Mutations in a nanobody directed at a sponge Ig-like domain

An arginine on one strand of the target stood at the heart of the site, its positive charge within reach of two acidic side chains of the starting nanobody. The target was an Ig-like domain-containing protein from Amphimedon queenslandica. All structures were predicted, and each effect came from comparing computed interfaces, not from measurement.

Target sequence: MQSKMLLQIFFLQLFQFIYSAEITVQPVSINTTLNSTVVFSCEATADELTFRVNNTPATNGAAMDKGFSVTTSGSGGTRSAELQAIAYEHNNNTEIRCRASTDDPPQIVFSDTAILMIQG

Starting nanobody, the first running best: QVQLQESGGGLVQAGGSLRLSCAASGSINMYRFFDWDRQAPGKQRELVATIYGKVAFLYADSVKGRFTISRDNAKNTVYLQMNSLKPEDTAVYYCNAEDKDGKEWGDDYWGQGTQVTVSS

The two are predicted to dock like this:
Amino acid sequence: MQSKMLLQIFFLQLFQFIYSAEITVQPVSINTTLNSTVVFSCEATADELTFRVNNTPATNGAAMDKGFSVTTSGSGGTRSAELQAIAYEHNNNTEIRCRASTDDPPQIVFSDTAILMIQG
Amino acid sequence: QVQLQESGGGLVQAGGSLRLSCAASGSINMYRFFDWDRQAPGKQRELVATIYGKVAFLYADSVKGRFTISRDNAKNTVYLQMNSLKPEDTAVYYCNAEDKDGKEWGDDYWGQGTQVTVSS
């Protein structure tokens, strides 16, 4: 005799694992000219989405002082983020990743790395 | 402005323990991510641990099982408990926080760092 409670617990456990953090649009490397302004984009299924520049959070004051700024948008588990970058000489070869996370289940995932390249 | 203050670093023998603290001067309830990073001389900055919300955690592979991140919202403080310390854990440790306000540029405040030195 099959237990209805065992089947019900199994379905609840399966439901808990279907929502996960996933990068759906990867940032793409950009080759640009000195002092231009460019935008890196990232999209994810997640509760939060943000950027890191050379492993520093893009919202950090040091990153902002170097000419990086981030905006995020979206709701209901879908997020978009844009990283505006000014191609100052010291920003050549900056490594850019986005970070997506969920609260429940708790997960954190990073994108592929994109590079800011300056021809000069 | 919110400022972060790291403390708890020092000199310790291999196998020892330290607890780092990151105290915020403003409300930490406005932030989603609290990160501990480290940087050894001549190395790139490395993400060590992240706490997101109440229960989402990420640890670098090199510290899993040895380090534990936690937060105390009543004290406006985030902790990094470091056990079984190794000489390769020698670095300046930084805490940082990322704003969860996705409509505007988020604010982020870096601490000044705390030195951890692990002797063999």
């Amino acid at each position: 005799m099959q237990s209805k409670m065992l089947l019900q617990i199994f379905f609840l456990q399966l439901f808990q694992f279907i929502y996960s953090a996933e990068i759906t649009v990867q940032p793409v490397s950009i080759n640009t000219t000195l002092n231009s302004t460019v935008v890196f984009s990232c999209e994810a299924t997640a509760d939060e989405l943000t950027f890191r520049v050379n492993n520093t959070p893009a919202t950090n004051g040091a990153a902002m002082d170097k000419g990086f700024s981030v905006t995020t948008s979206g709701s209901g588990g879908t997020r978009s983020a844009e990283l505006q970058a000014i191609a100052y000489e010291h920003n050549n070869n900056t490594e850019i990743r986005c970070r997506a996370s969920t609260d429940d289940p708790p997960q954190i995932v990073f994108s592929d790395t994109a590079i800011l390249m300056i021809q000069g | 402005q919110v400022q972060l203050q790291e403390s708890g670093g020092g000199l310790v023998q291999a196998g020892g323990s330290l607890r780092l603290s990151c105290a915020a001067s403003g409300s930490i309830n406005m932030y989603r991510f609290f990160d501990w990073d480290r940087q050894a001389p001549g190395k790139q900055r490395e993400l060590v641990a992240t706490i997101y919300g109440k229960v989402a955690f990420l640890y670098a592979d090199s510290v899993k099982g040895r380090f534990t991140i936690s937060r105390d919202n009543a004290k406006n403080t985030v902790y990094l408990q470091m056990n079984s310390l190794k000489p390769e854990d020698t670095a300046v440790y930084y805490c940082n926080a990322e704003d969860k306000d996705g409509k505007e540029w988020g604010d982020d405040y870096w601490g000044q760092g705390t030195q951890v030195t692990v002797s063999s």

Residues were numbered sequentially along each chain, without an antibody numbering scheme. All mutations were in the binder.

(1) Within the binder, the p.Tyr52Phe and p.Leu58Phe changes decreased predicted affinity for the target. In CDR2, Tyr52 had rested on target Ser101, Thr102 and Asp103, while Leu58 had grazed target Ile108 and Phe110. The mutant lost a hydroxyl at one position, gained bulk at the other and could not be placed confidently, leaving the cause unresolved.

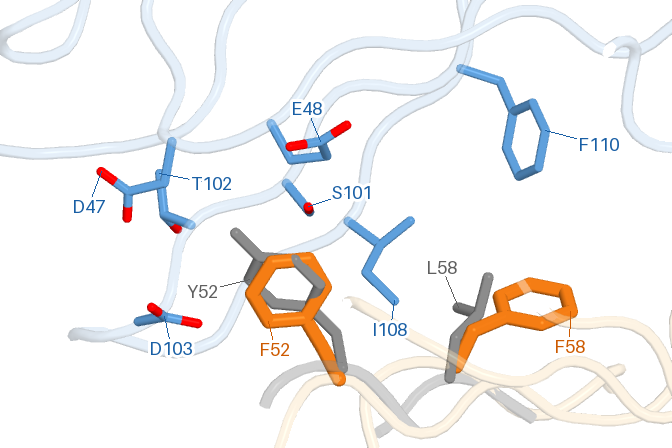
p.Tyr52Phe and p.Leu58Phe overlaid on the earlier pose near target Ser101, Asp103, Ile108 and Phe110, with old side chains gray, new ones orange and target residues blue. Only one of the repeated predictions is pictured each time, with dashes for its possible hydrogen bonds; only those that persist from model to model count as bonds in the text.

(2) When p.Thr50Lys, p.Gly102Arg and p.Asp107Ser were introduced into the running best, predicted binding was weakened. Only Thr50, in CDR2, had made a steady contact, against target Ile108. No reliable pose emerged. All three mutations made the binder more positive, which may have been unwelcome at a site bearing target Arg52 and Arg99.

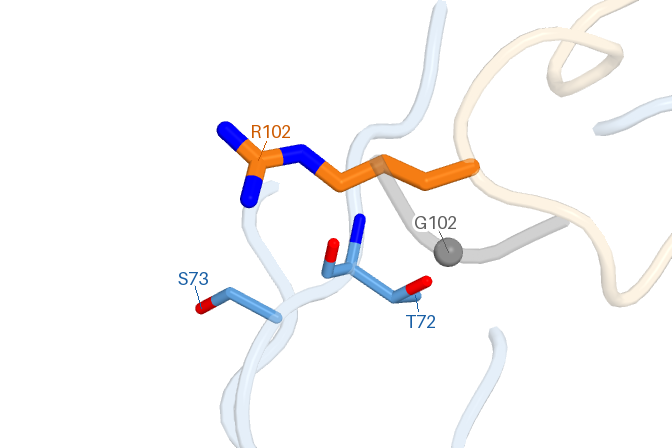
p.Gly102Arg overlaid on the earlier pose near target Thr72 and Ser73.

(3) With p.Thr50Trp, p.Glu98Asn and p.Trp105Leu, the modelled association seemed to deteriorate. CDR3 residue Glu98 had formed a salt bridge with target Arg99 and lain against Pro57, whereas binder Trp105 had no stable partner. The mutant's placement was uncertain. An indole replacing the small threonine beside target Ile108 could have crowded the interface, although this was not tested alone.

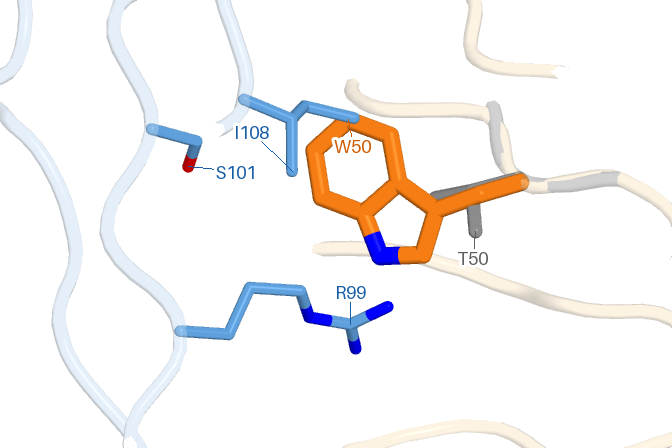
p.Thr50Trp overlaid on the earlier pose near target Arg99, Ser101 and Ile108.

(4) Our model suggested that p.Glu98Ile with p.Glu104Ile did not appreciably affect recognition of the target, and the running best was retained. The binder shifted, and its Ile98 only brushed target Arg99, while Ile104 took over the packing on target Pro57. The salt bridge from position 98 therefore appeared dispensable, perhaps because new nonpolar contact compensated.

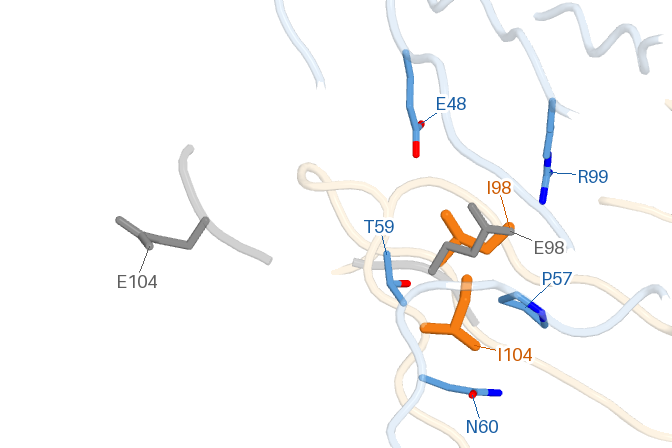
p.Glu104Ile and p.Glu98Ile near target Pro57 and Arg99, with the old binder overlaid on the new pose.

(5) Relative to the running best, p.Phe33Tyr, p.Phe57Thr and p.Lys103Glu made the nanobody a better predicted binder, and all were carried forward. In CDR1, Tyr33 preserved the ring's packing on target Arg99 and Ser101 and added a hydrogen bond to Ser101. Binder Thr57 still only skimmed target Ile108, and Glu103 had no steady contact. Binder Ala56 and Leu58 gained packing on target Gln107 and Phe110, respectively. The added hydroxyl was a plausible contributor, but was not isolated.

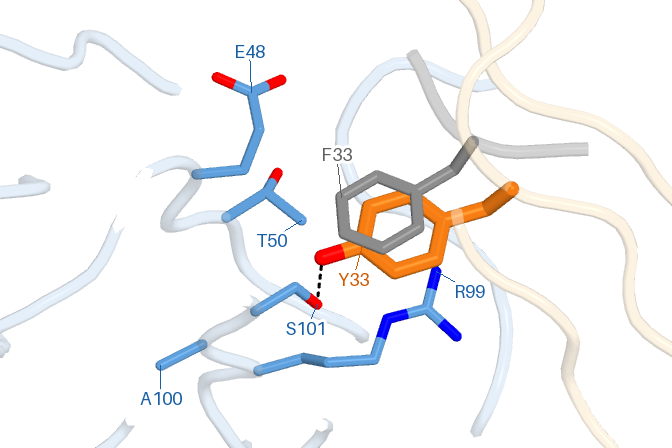
p.Phe33Tyr near target Glu48, Arg99 and Ser101.

(6) Following p.Tyr33Trp and p.Glu104Asn, the target was expected to be bound about as well as by the running best, which stayed in place. Binder Trp33 kept the packing on target Arg99 and Ser101 and reached Ile108, but lost the hydrogen bond. Binder Asn104 gave up a faint contact with target Thr59. The larger ring may have offset the missing polar interaction.

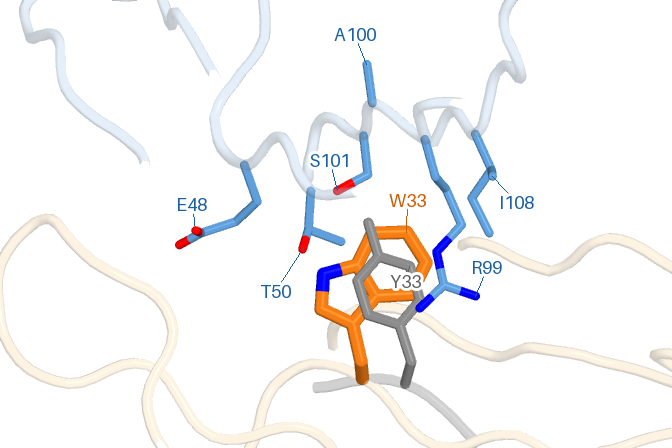
p.Tyr33Trp near target Arg99, Ser101 and Ile108.

(7) Within the binder, p.Tyr33Ile, p.Thr57Ile, p.Glu98Phe and p.Glu104Thr together lowered computed affinity. In a shifted pose, binder Ile33 scarcely reached target Arg99 and Ser101. Phe98 packed on target Pro57 and Arg99, but lacked the glutamate's salt bridge and its hydrogen bonds to target Thr50 and Thr59. Binder Arg32 also lost its salt bridge with target Glu48. Ile57 gained packing along target Pro106 to Ile108, apparently too little to compensate, and Thr104 remained marginal.

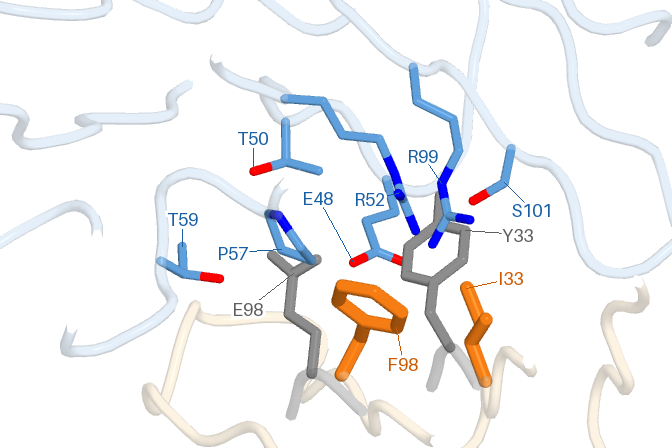
p.Glu98Phe and p.Tyr33Ile near target Thr50, Pro57, Arg99 and Ser101.

(8) When p.Tyr52Arg, p.Ala56Val, p.Leu58Phe and p.Gly102Asp were introduced, predicted binding was greatly weakened, and no dependable pose remained. Binder Tyr52, Ala56 and Leu58 had jointly covered much of the target stretch from Ser101 to Phe110, while Gly102 had only grazed target Thr59. Replacing a flat ring with a flexible cation and enlarging two neighbours probably spoiled the fit of CDR2.

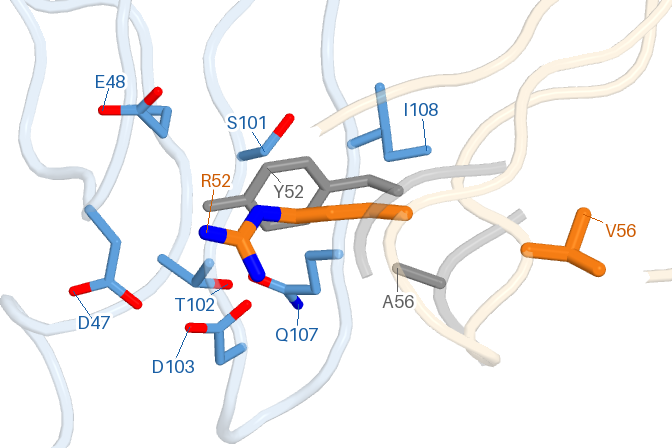
p.Tyr52Arg and p.Ala56Val overlaid on the earlier pose near target Ser101, Asp103, Gln107 and Ile108.

(9) With p.Glu104Asn, p.Gly106Ile and p.Asp107Thr, the modelled association seemed to improve, and this mutant became the running best. None of the three new CDR3 side chains touched the target steadily, and the slight contact of binder Glu104 with target Thr59 disappeared. The contacts thus did not explain the gain; altered loop shape or charge was a possibility.

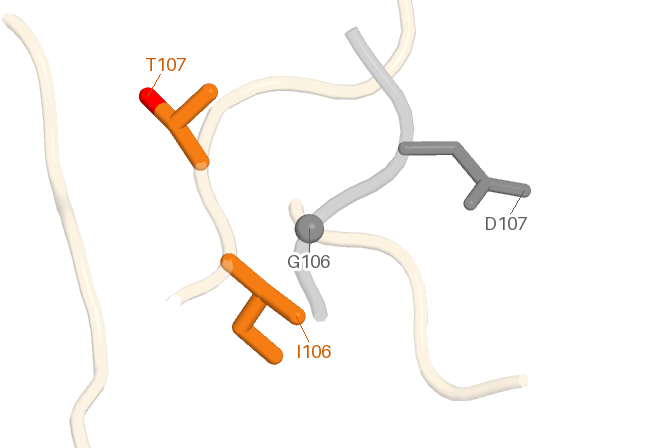
p.Asp107Thr and p.Gly106Ile with the old binder overlaid on the new pose and no target residue close enough to be drawn.

(10) Our model suggested that p.Asp35Arg, p.Tyr52Lys and p.Gly102Ser severely hindered recognition of the target. CDR1 residue Asp35 had formed salt bridges with both target Arg52 and Arg99, so an arginine there would be expected to turn attraction into repulsion. The mutant also lacked the broadly packed ring at binder position 52 and altered the glycine whose backbone had hydrogen-bonded to target Thr59. It found no convincing pose.

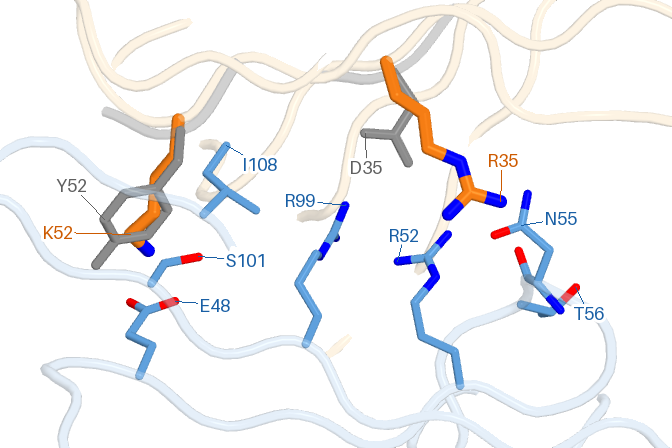
p.Tyr52Lys and p.Asp35Arg overlaid on the earlier pose near target Arg52, Arg99, Ser101 and Ile108.

(11) Relative to the running best, p.Tyr52Phe and p.Lys100Arg yielded a better predicted binder, and both were kept. Binder Phe52 retained the tyrosine's packing and added target Asp47. In CDR3, Lys100 had merely rested on target Glu48, whereas Arg100 formed a salt bridge with it and a hydrogen bond to target Thr72, despite the nearby positive charge of target Arg79. The hydroxyl at position 52 thus seemed unnecessary, casting suspicion on p.Leu58Phe in mutant 1, though the backgrounds differed.

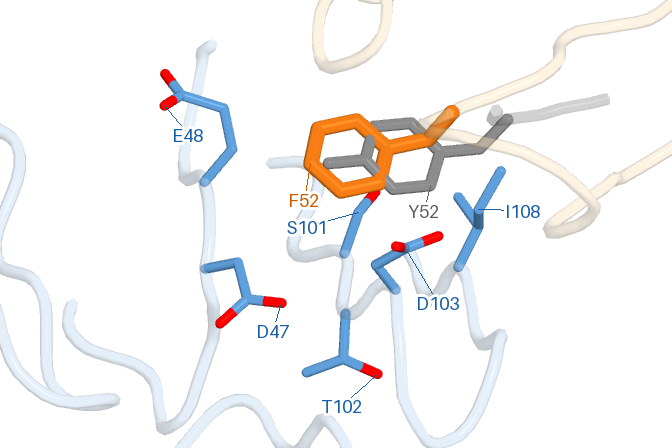
p.Tyr52Phe near target Asp47, Glu48, Ser101, Asp103 and Ile108.

(12) Following p.Thr57Asp and p.Asp108Tyr, the target was predicted to be bound far worse than by the running best. Binder Asp108, in CDR3, had packed against and hydrogen-bonded to target Thr59, and Thr57 had lightly touched target Ile108. With no trustworthy pose, either a bulky ring against the Thr59 loop or a charge beside nonpolar Ile108 could have been responsible.

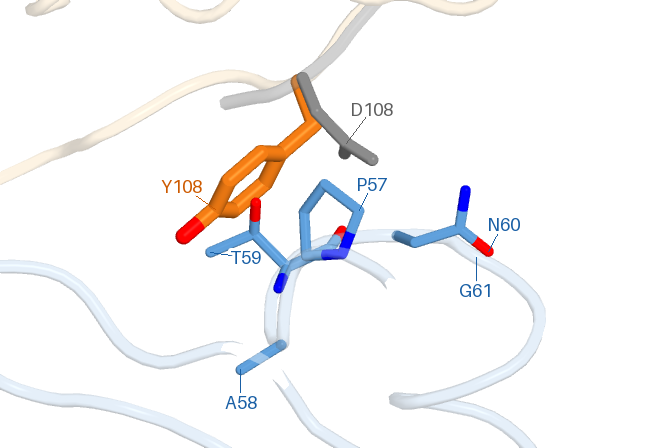
p.Asp108Tyr overlaid on the earlier pose near target Pro57, Thr59 and Asn60.

(13) Within the binder, the p.Asp99Arg and p.Asp108Val changes did not noticeably alter predicted affinity, and neither was adopted here. Binder position 99 had no steady contact before or after. Val108 exchanged the hydrogen bond for packing on target Pro57 as well as Thr59. Binder Asn104 and Ile106 gained backbone hydrogen bonds to target Asn60, while Lys54 lost one to target Asp103. A compact nonpolar residue appeared acceptable at position 108.

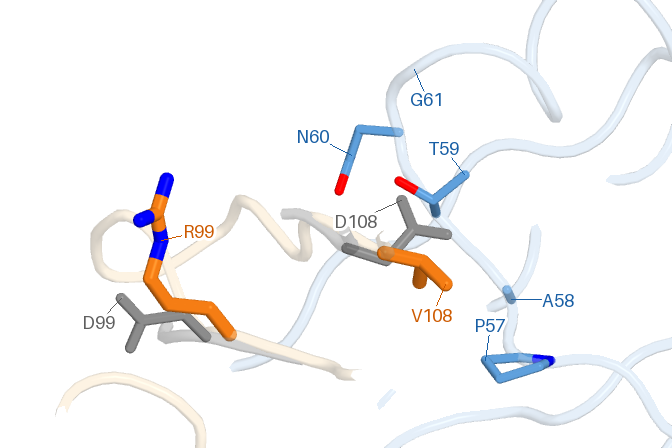
p.Asp108Val and p.Asp99Arg near target Pro57, Thr59 and Asn60.

(14) When p.Phe52Ile, p.Lys54Arg and p.Glu98Ile were introduced, computed binding was sharply weakened. Binder Ile52 packed only on target Asp103 and Pro106, Arg54 lost the backbone hydrogen bond to Asp103, and Ile98 gave up the salt bridge to target Arg99. The binder moved, and its Tyr33 traded packing on Arg99 for a hydrogen bond to Asp103. Because Ile98 had been tolerated in mutant 4, loss of the ring at position 52 was the likelier cause.

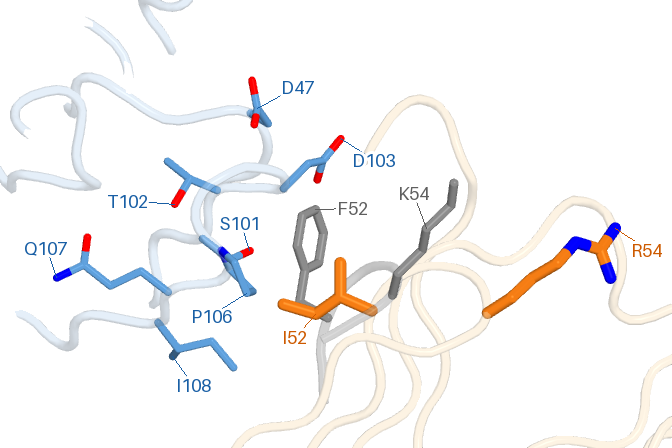
p.Phe52Ile and p.Lys54Arg near target Ser101, Asp103, Pro106 and Ile108.

(15) With p.Lys54Asn, p.Glu98Leu, p.Trp105Tyr and p.Asp108Val, the predicted association seemed to improve, and all four entered the running best. In a shifted pose, binder Asn54 packed on target Asp103 and hydrogen-bonded to its backbone. Leu98 relinquished the salt bridge and lay against target Glu48, while binder Tyr33 moved its hydrogen bond from target Ser101 to Arg99, perhaps compensating. Val108 packed on target Pro57 and Thr59, with a backbone hydrogen bond to the latter, and Tyr105 remained peripheral. No single mutation could be credited.

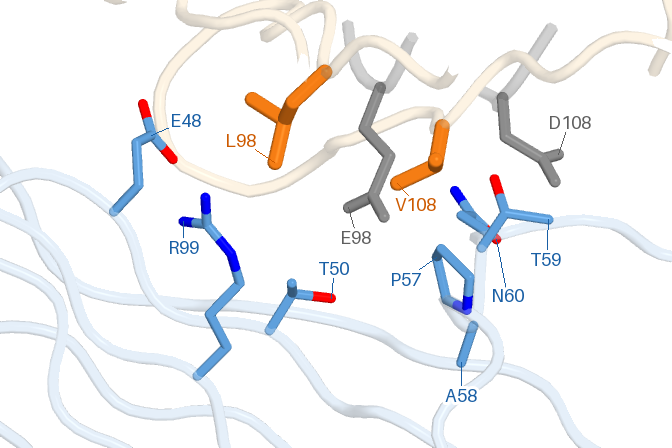
p.Asp108Val and p.Glu98Leu near target Glu48, Pro57, Thr59 and Arg99.

(16) Our model suggested that p.Tyr33Gly, p.Phe52Glu and p.Leu58Val strongly hindered recognition, leaving no credible pose. Binder Tyr33 had engaged target Glu48 and Arg99, Phe52 had covered target Ser101 to Asp103, and Leu58 had lain along target Pro106 to Ile108. Removing both rings and shortening the leucine presumably stripped away much of the packing, while the new glutamate risked repulsion from Asp103.

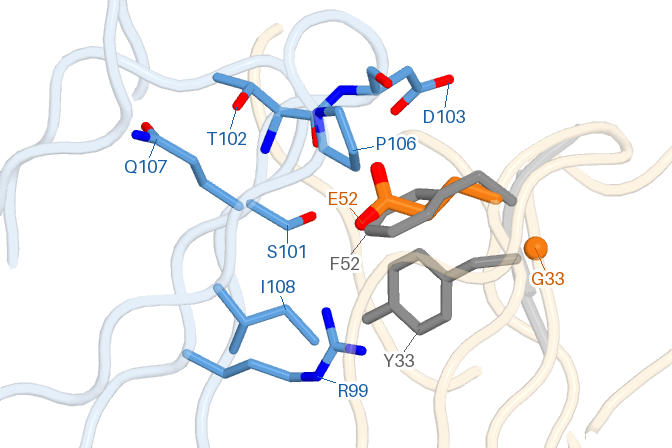
p.Phe52Glu and p.Tyr33Gly overlaid on the earlier pose near target Arg99, Ser101, Asp103 and Ile108.

(17) Relative to the running best, p.Phe52Gln, p.Leu58Val, p.Leu98Phe and p.Arg100Lys made the nanobody a much poorer predicted binder. The pose changed, and binder Gln52 hydrogen-bonded to target Arg99 and Ser101 but retained packing only on Ile108. Val58 slid toward target Phe110, Phe98 moved to target Pro57, and Lys100 lost the salt bridge with target Glu48. The new hydrogen bonds apparently could not replace the ring's coverage and the ion pair.

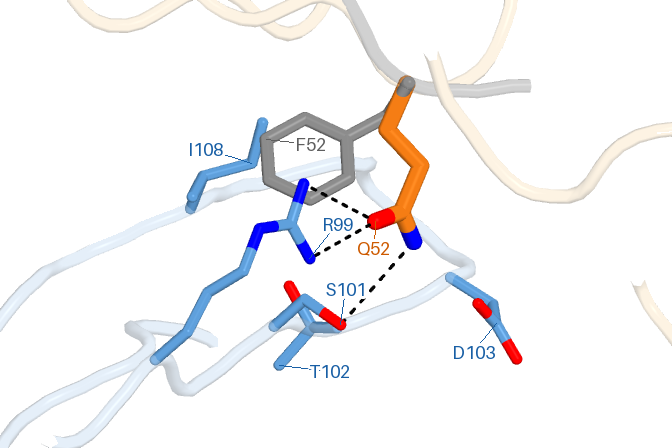
p.Phe52Gln near target Arg99, Ser101 and Ile108, with the old binder overlaid on the new pose.

(18) Following p.Asp35Tyr, p.Phe52Asn and p.Ile106Gln, the target was expected to be bound far worse than by the running best. The mutant could not be positioned with confidence. It lacked the aspartate that had paired with target Arg52 and Arg99, the CDR2 ring, and the isoleucine that had by then come to rest on target Val70 and Thr72. Any of these losses could have contributed.

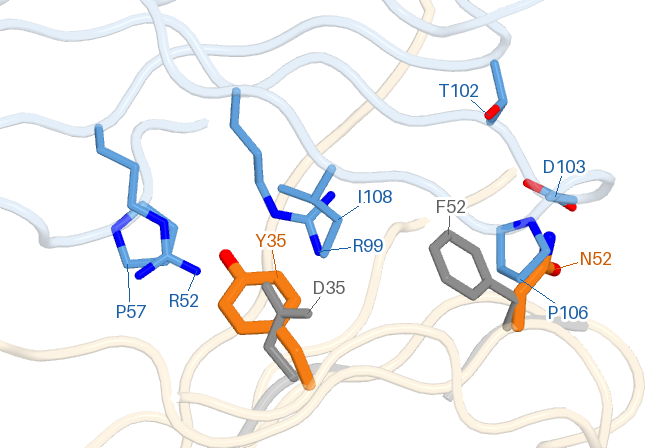
p.Phe52Asn and p.Asp35Tyr overlaid on the earlier pose near target Arg52, Arg99, Asp103 and Ile108.

The best design overall was mutant 15, which accumulated the mutations of mutants 5, 9 and 11 along with its own. Its interface was confidently modelled, and it was predicted to bind far better than the starting nanobody.

Final sequence: QVQLQESGGGLVQAGGSLRLSCAASGSINMYRYFDWDRQAPGKQRELVATIFGNVATLYADSVKGRFTISRDNAKNTVYLQMNSLKPEDTAVYYCNALDRDGENYITVYWGQGTQVTVSS

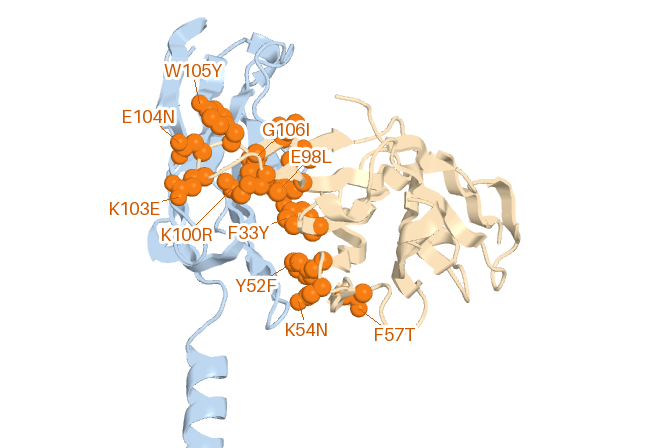
The final complex, with the target pale blue, the binder pale orange and side chains differing from the start as orange spheres.

The predictions favored acidic residues facing the target's arginines: binder Asp35 paired with Arg52 and Arg99, and the unvaried framework Asp37 with Arg52. They favored an aromatic ring at binder position 33, against target Arg99, and another at 52, across target Ser101 to Asp103 and Ile108. Binder Arg32 and Arg100 paired with target Glu48. Modest side chains completed the surface, with binder Thr50, Ala56 and Leu58 along target Pro106 to Ile108, Asn54 at target Asp103, Ile106 on target Val70 and Thr72, and Val108 on target Pro57 and Thr59. Position 98 did not require a charge, and accommodated leucine.

The predictions disfavored every mutant that replaced binder Asp35, Thr50 or Leu58, lost the ring at 33 or 52, or placed a ring at 98 or 108. Because mutations always came in combination, these preferences were inferences, best supported for the aromatic ring at position 52.